The target is a cyclophilin-like domain-containing protein from Pseudomonadota, possibly one domain of it: MTEIRRNRTGTAMLIACLLAGGAEAADPETKGTEMTAIEVIVGDTVLPATLDDTPAGRDFAALLPLELTLSDYHGIEKIADLPRALDTTGAPASYKPETGDITLYAPWGNLAIFYKPFSDSHGLVRLGAFDGPIDALLTGGELPVRIERAD

The starting design is a helical minibinder of 75 residues: QNSEEEKEKIKKDFEKAKEKLSEIAEEFGIDEKKVKILLKLLKSAESLEDFKYHFEHFLRKYVPDEEKYSKLLLN

This is the structural model for those sequences.
Amino acid sequence: MTEIRRNRTGTAMLIACLLAGGAEAADPETKGTEMTAIEVIVGDTVLPATLDDTPAGRDFAALLPLELTLSDYHGIEKIADLPRALDTTGAPASYKPETGDITLYAPWGNLAIFYKPFSDSHGLVRLGAFDGPIDALLTGGELPVRIERAD
Amino acid sequence: QNSEEEKEKIKKDFEKAKEKLSEIAEEFGIDEKKVKILLKLLKSAESLEDFKYHFEHFLRKYVPDEEKYSKLLLN
């Protein structure tokens, strides 16, 4: 008769605390240091916007003035190609766009202006946002615009 | 339930995209590096809408008749 006694292992401890909270701790952002005011001009309508004081926002400002033709994309954004890549140093790997956001889709280097929210997407980089209503951008088809700094 | 169906659809679309992208890249002379970038974006997608977003932006940038190819994959 052979009996093998094994010590009882303690009950598995559940580390539920690690699942709560996540990584949403305070996100230190030094904003408002030097933001650039710009205008997006659509026909006779002037739409004010503000660019973030980030490498990408400043580099976009350095392209201005621009004349672009915006195209509607899937009823959520207006897009146009940019004349060169932007400096995205320090940008998060992804961004969740909100209505009125001005973004860069970094993989292919196009401007993307959102007029509806969208999923958090890798490669989207926030450049800034419009300061007011953007209804003038919501016409279908190709839309010529001029983008300038607001001095 | 709906999340499980969406995950299955994403897996299916990703495998379809891998197969089709080599054909598309050869047809239109698209750089292999760009295809690799797209495949990484598609693999990172957590929803069908995000998957479609990356794929369709690529087609619009590099492929004539992008709607034709988008419908073949995302239908």

The target site is rich in aromatic residues, including Y73, Y105, W108 and F118, with acidic groups at E77 and D81 and a polar loop from S119 to H122. Binder helix 3 lies across this surface, while helix 2 meets target P107, W108 and H122. All structures and binding effects described here are computed, not measured.

The first variant, F58D, replaces a helix 3 phenylalanine that rests against target W108. The complex is predicted to be far looser than with the starting design, and no reliable binding geometry emerges. Aspartate probably removes a useful nonpolar surface and puts a charge where it is poorly solvated.

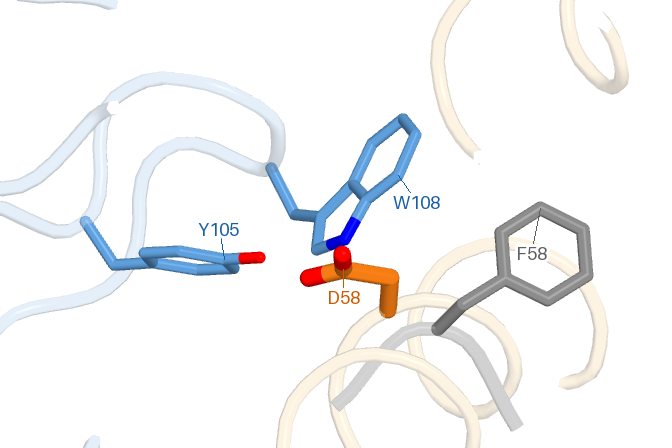
Binder F58D near target Y105 and W108, with the old side chain gray, the new one orange and target residues blue. In every panel, a dashed line is a polar contact in that particular model; the discussion ignores those that don't recur across predictions.

I37G and S44E alter helix 2 residues that touch target W108 and H122, respectively. With both in place, the binder is expected to fall far short of the working design, and its position becomes uncertain. Glycine may cost both packing and helix stability, but its effect cannot be separated from that of the glutamate.

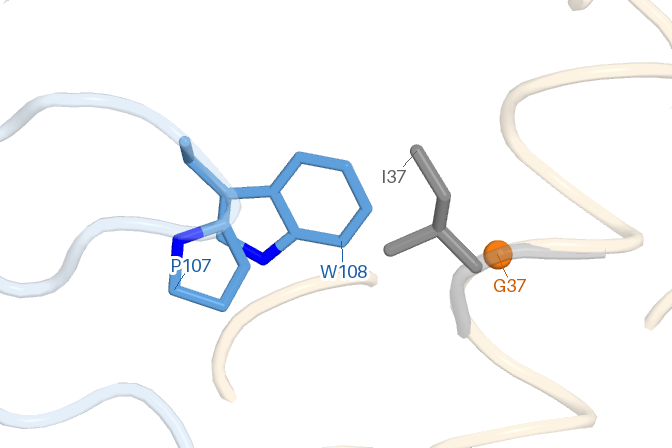
Binder I37G beside target P107 and W108.

In helix 3, D50K replaces a hydrogen-bond partner of target S121, and K52Q a residue with no persistent target contact. This variant is a worse predicted binder than the working design. Its interface is unresolved, although a long lysine is plausibly a poor substitute for aspartate beside the serine.

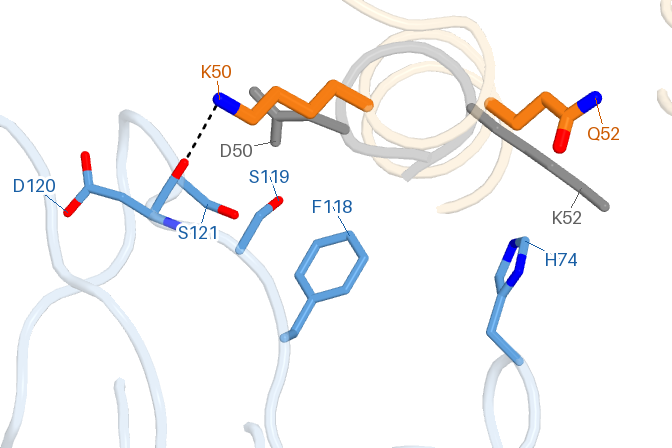
Binder D50K and K52Q with target H74 and the F118 to S121 loop.

L41A shortens a helix 2 leucine lying against target P107 and H122. The modelled complex is much looser than with the working design and has no well-defined arrangement. Alanine is probably too small to fill the space between these target loops.

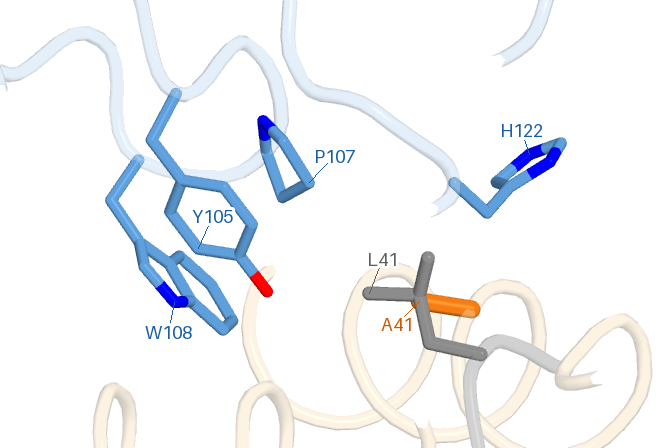
Binder L41A among target Y105, P107, W108 and H122.

Y62H exchanges a helix 3 tyrosine touching target W108 for a smaller ring. The binder is predicted to outbind the working design, and the change is carried forward. H62 touches the same tryptophan, so the contacts do not explain the gain.

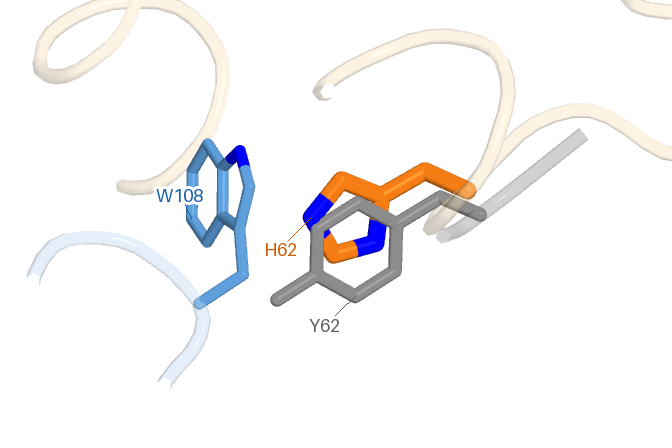
Binder Y62H next to target W108.

Y53W and K61R both lie in helix 3. Binder Y53 hydrogen-bonds to target E77 and contacts Y105 and F118, while binder K61 forms a salt bridge with target D81 and leans on W108. The variant is computed to bind less well than the working design. R61 retains both partners. W53 keeps the E77 bond and adds target Y73, S121 and L124, as binder D50 loses its packing against S121. Broader contact therefore need not mean a better fit.

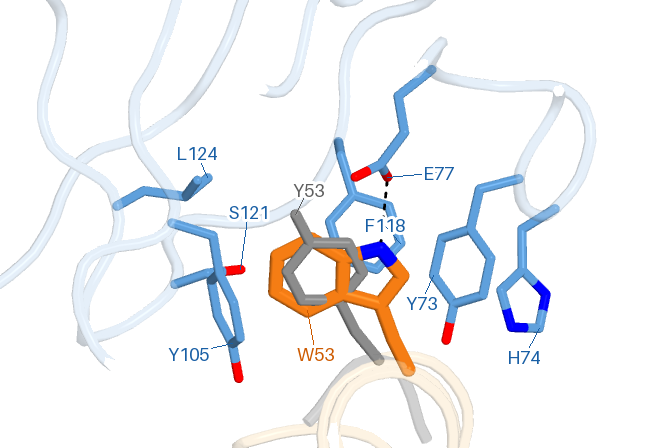
Binder Y53W with target Y73, E77, Y105, F118 and S121.

Y53W is next made alone, replacing the same tyrosine against target E77, Y105 and F118. The predicted complex is about as tight as with the working design, which retains Y53. Tryptophan preserves those contacts and reaches target S121 and L124, a gain perhaps offset by binder D50 no longer resting on S121. The comparison implicates K61R in the preceding loss, at least alongside W53; its bulkier charged group may fit less well between target D81 and W108.

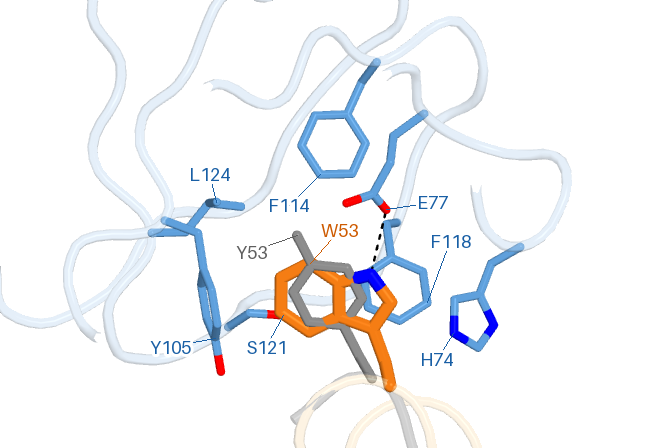
Binder Y53W among target E77, Y105, F118, S121 and L124.

I37M changes a helix 2 contact with target W108, and E66F a helix 4 residue that only grazes target Y73. With these changes, the binder is expected to underperform the working design. M37 still meets W108, whereas F66 finds no lasting partner. A more flexible side chain at 37 or an unused hydrophobic ring at 66 could be responsible.

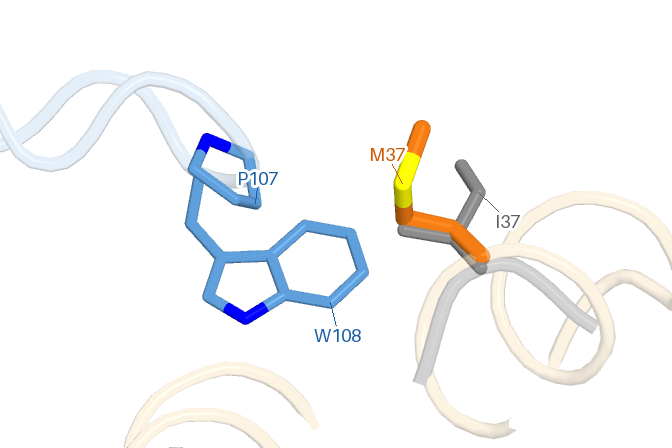
Binder I37M beside target P107 and W108.

Another variant pairs D50W, at the hydrogen bond to target S121, with E66F at the edge of target Y73. It is a far worse predicted binder than the working design and cannot be placed reliably. Tryptophan may crowd the target's polar loop, though neither change is tested alone.

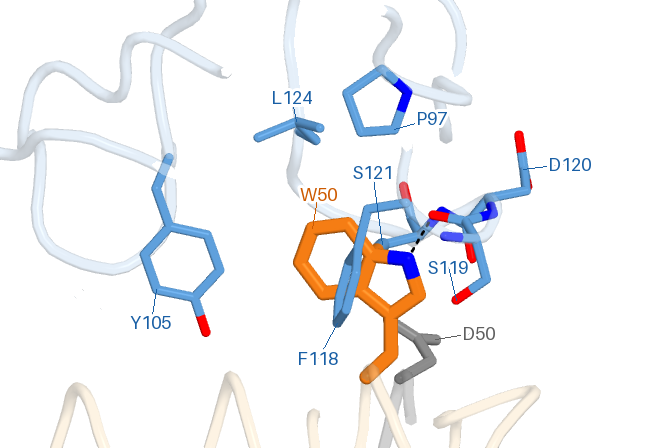
Binder D50W with target F118, S119, D120 and S121.

E56N and H62L alter helix 3, where E56 hydrogen-bonds to target Y73 and H74, and H62 touches target W108. The complex is modelled as looser than with the working design. L62 still meets W108, but N56 merely brushes Y73. Elsewhere, binder Y53 and F58 gain contacts, while I37 leaves target W108 and binder H57 loses its bond to target E77. Asparagine may be a poorer partner for H74, but the leucine could also contribute.

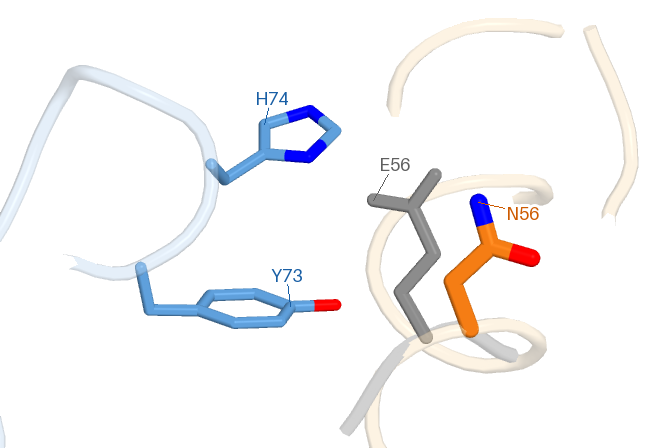
Binder E56N near target Y73 and H74.

L38A trims a helix 2 residue without a stable target contact. It comes with H57F in helix 3, where histidine sits against target Y73, I79 and Y105 and hydrogen-bonds to E77. The binder is predicted to outbind the working design, and both changes are kept. F57 gives up the E77 bond, retains the packing and a backbone hydrogen bond with Y73, and extends to target W108 and N110. A38 lightly touches W108, binder L41 shifts from target H122 to Y105, and binder Y53 gains Y73. The largely nonpolar surroundings of position 57 plausibly suit phenylalanine, although the smaller A38 may also help the helices settle.

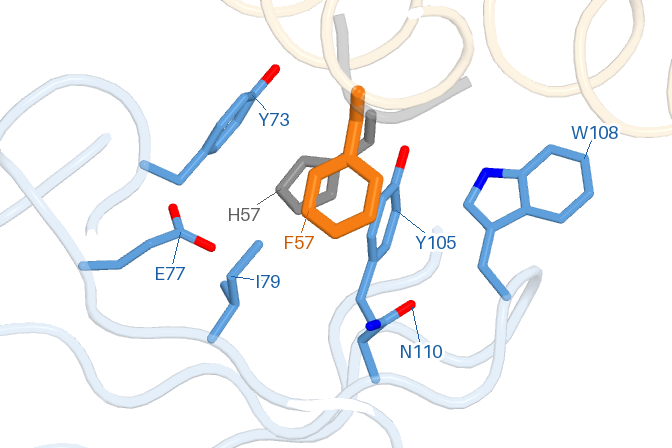
Binder H57F among target Y73, E77, I79, Y105, W108 and N110.

E56D shortens the binder's link to target H74, and F57R replaces the ring lying among target Y73, I79, Y105 and W108. This variant is computed to be a poorer binder than the working design. D56 keeps the H74 bond, and R57 forms a salt bridge with target E77 but loses I79, W108 and N110. The charge pair may not repay the lost packing, though a cost from D56 is not excluded.

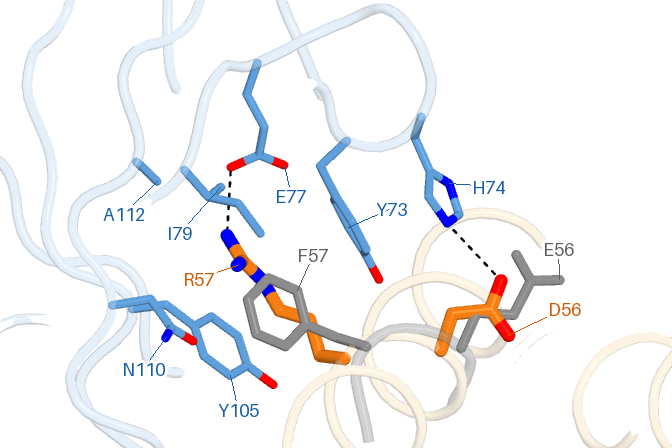
Binder F57R and E56D with target Y73, H74, E77, I79 and Y105.

D50K, now alone, again replaces the aspartate bonded to target S121. The predicted complex is far looser than with the working design. K50 leaves S121 for target F118 and the backbone of D120, while binder E49 loses a hydrogen bond to target S119 and binder L41 loses target Y105. Lysine seems too long to serve this loop, despite the nearby acid.

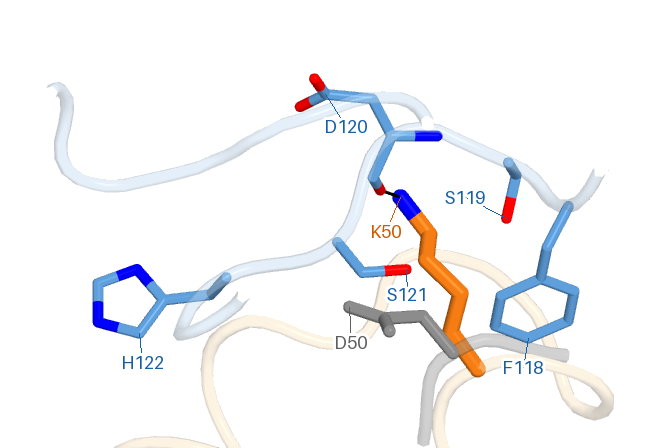
Binder D50K against the target loop from F118 to H122.

D50N replaces the same partner of target S121 with a neutral residue of similar size. With it in place, the binder is expected to outbind the working design, and N50 is adopted. It hydrogen-bonds to both target S119 and S121, while binder E49 releases S119 and binder L41 returns from target Y105 to H122. The amide can both donate and accept hydrogen bonds, which probably suits the two serines, and it may ease repulsion from target D120.

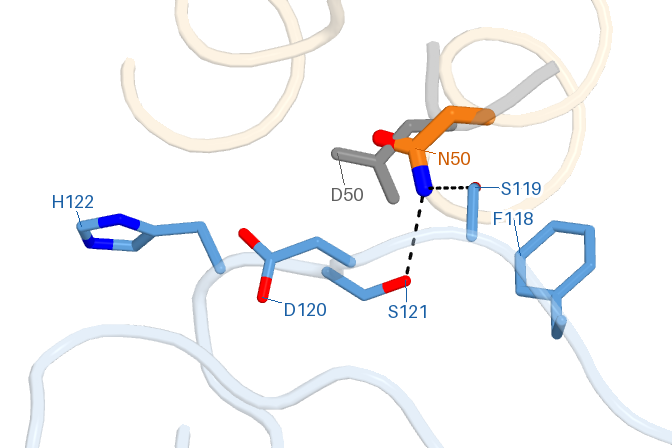
Binder D50N against the target loop from F118 to H122.

I37F, E56Y and F58Y enlarge two binder residues touching target W108 and, at position 56, the hydrogen-bond partner of target H74. The variant is a much worse predicted binder than the working design, with no dependable placement. Crowding around W108 or loss of the H74 bond could account for this, but the changes cannot be disentangled.

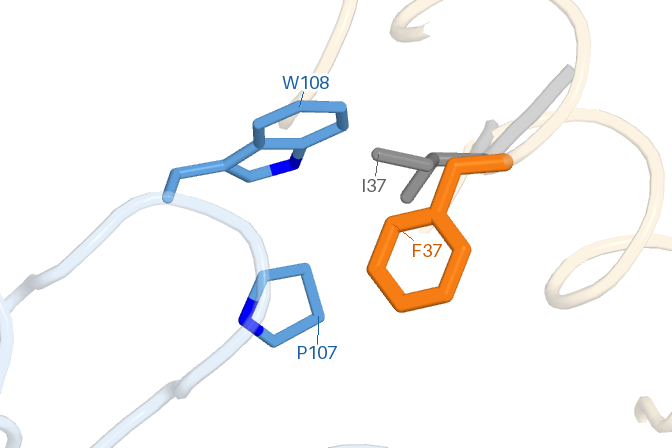
Binder I37F beside target P107 and W108.

K34P, Y53V and R60I span helices 2 and 3. Binder K34 touches target W108, Y53 bonds to target E77 amid aromatic neighbors, and R60 bonds to target S71 while lying along Y73 and I79. The complex is computed to be far looser than with the working design, and its geometry is uncertain. Proline may distort helix 2, and the two short, branched side chains probably cannot replace the lost reach or hydrogen bonds.

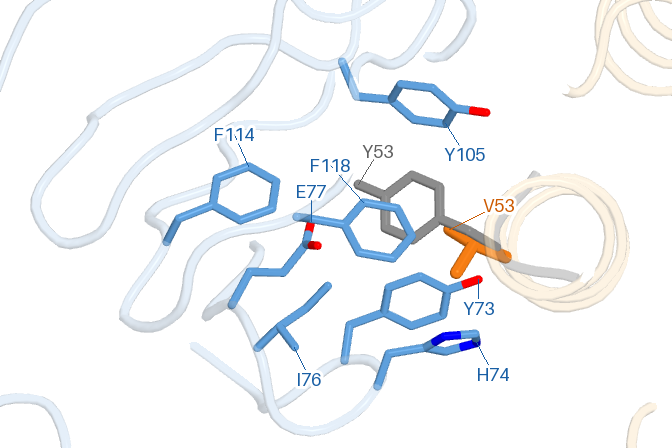
Binder Y53V with target Y73, I76, E77, Y105 and F118.

F28Y in helix 1 and K36E in helix 2, neither at a regular contact, accompany Y53W, where tyrosine now touches target Y73, I76, E77, Y105 and F118. The binder is predicted to outbind the working design, and all three changes are kept. W53 preserves the hydrogen bonds to Y73 and E77 and trades I76 for target H74 and L124. Y28 and E36 stay off the interface, yet binder I37, A38 and L41 gain packing against target P107, W108 and Y105, respectively. Because Y53W alone makes little difference in an earlier background, the gain may reflect indirect effects of the other two changes or a better fit beside N50 and F57.

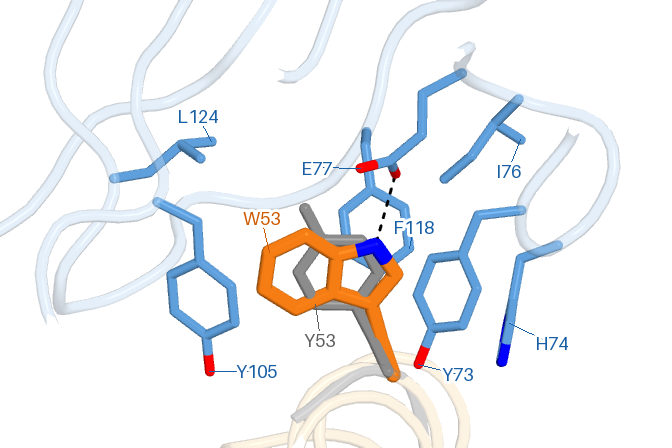
Binder Y53W among target Y73, H74, I76, E77, Y105, F118 and L124.

This last variant is the best overall and is predicted to bind far better than the starting design, with a confidently modelled interface. It carries F28Y, K36E, L38A, D50N, Y53W, H57F and Y62H: QNSEEEKEKIKKDFEKAKEKLSEIAEEYGIDEKKVEIALKLLKSAESLENFKWHFEFFLRKHVPDEEKYSKLLLN

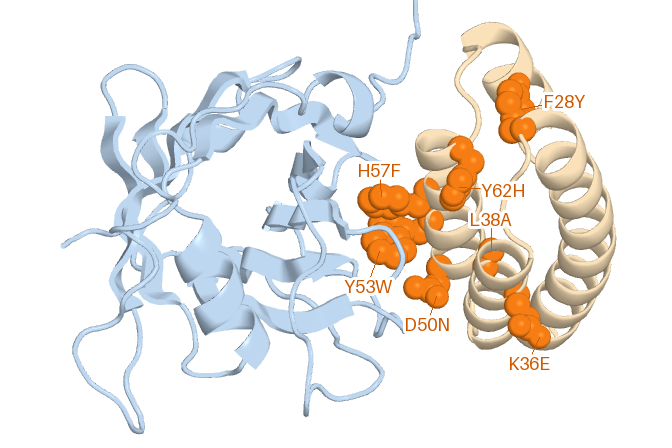
The final complex, with the target pale blue, the binder pale orange and side chains that differ from the start as orange spheres.

Against this target, the predictions favor an aromatic center on binder helix 3. Position 53 takes tyrosine or tryptophan, able to pack while hydrogen-bonding to target E77, and phenylalanine at 57, tested together with A38, suits target Y73, I79 and Y105. Target W108 is best surrounded by binder K34, I37, A38, F58, K61 and H62, with a full-sized leucine at 41 beside target P107. Around this center, the favored polar residues are a compact asparagine at 50 for the target serines, glutamate at 56 for H74, arginine at 60 for S71 and lysine at 61 for D81. The predictions most clearly disfavor aspartate at 58, alanine at 41 and lysine at 50. On the weaker evidence of combined changes, they also argue against bulk at 50, valine at 53, arginine at 57 or 61, replacement of I37 or E56, and helix-breaking residues in helix 2.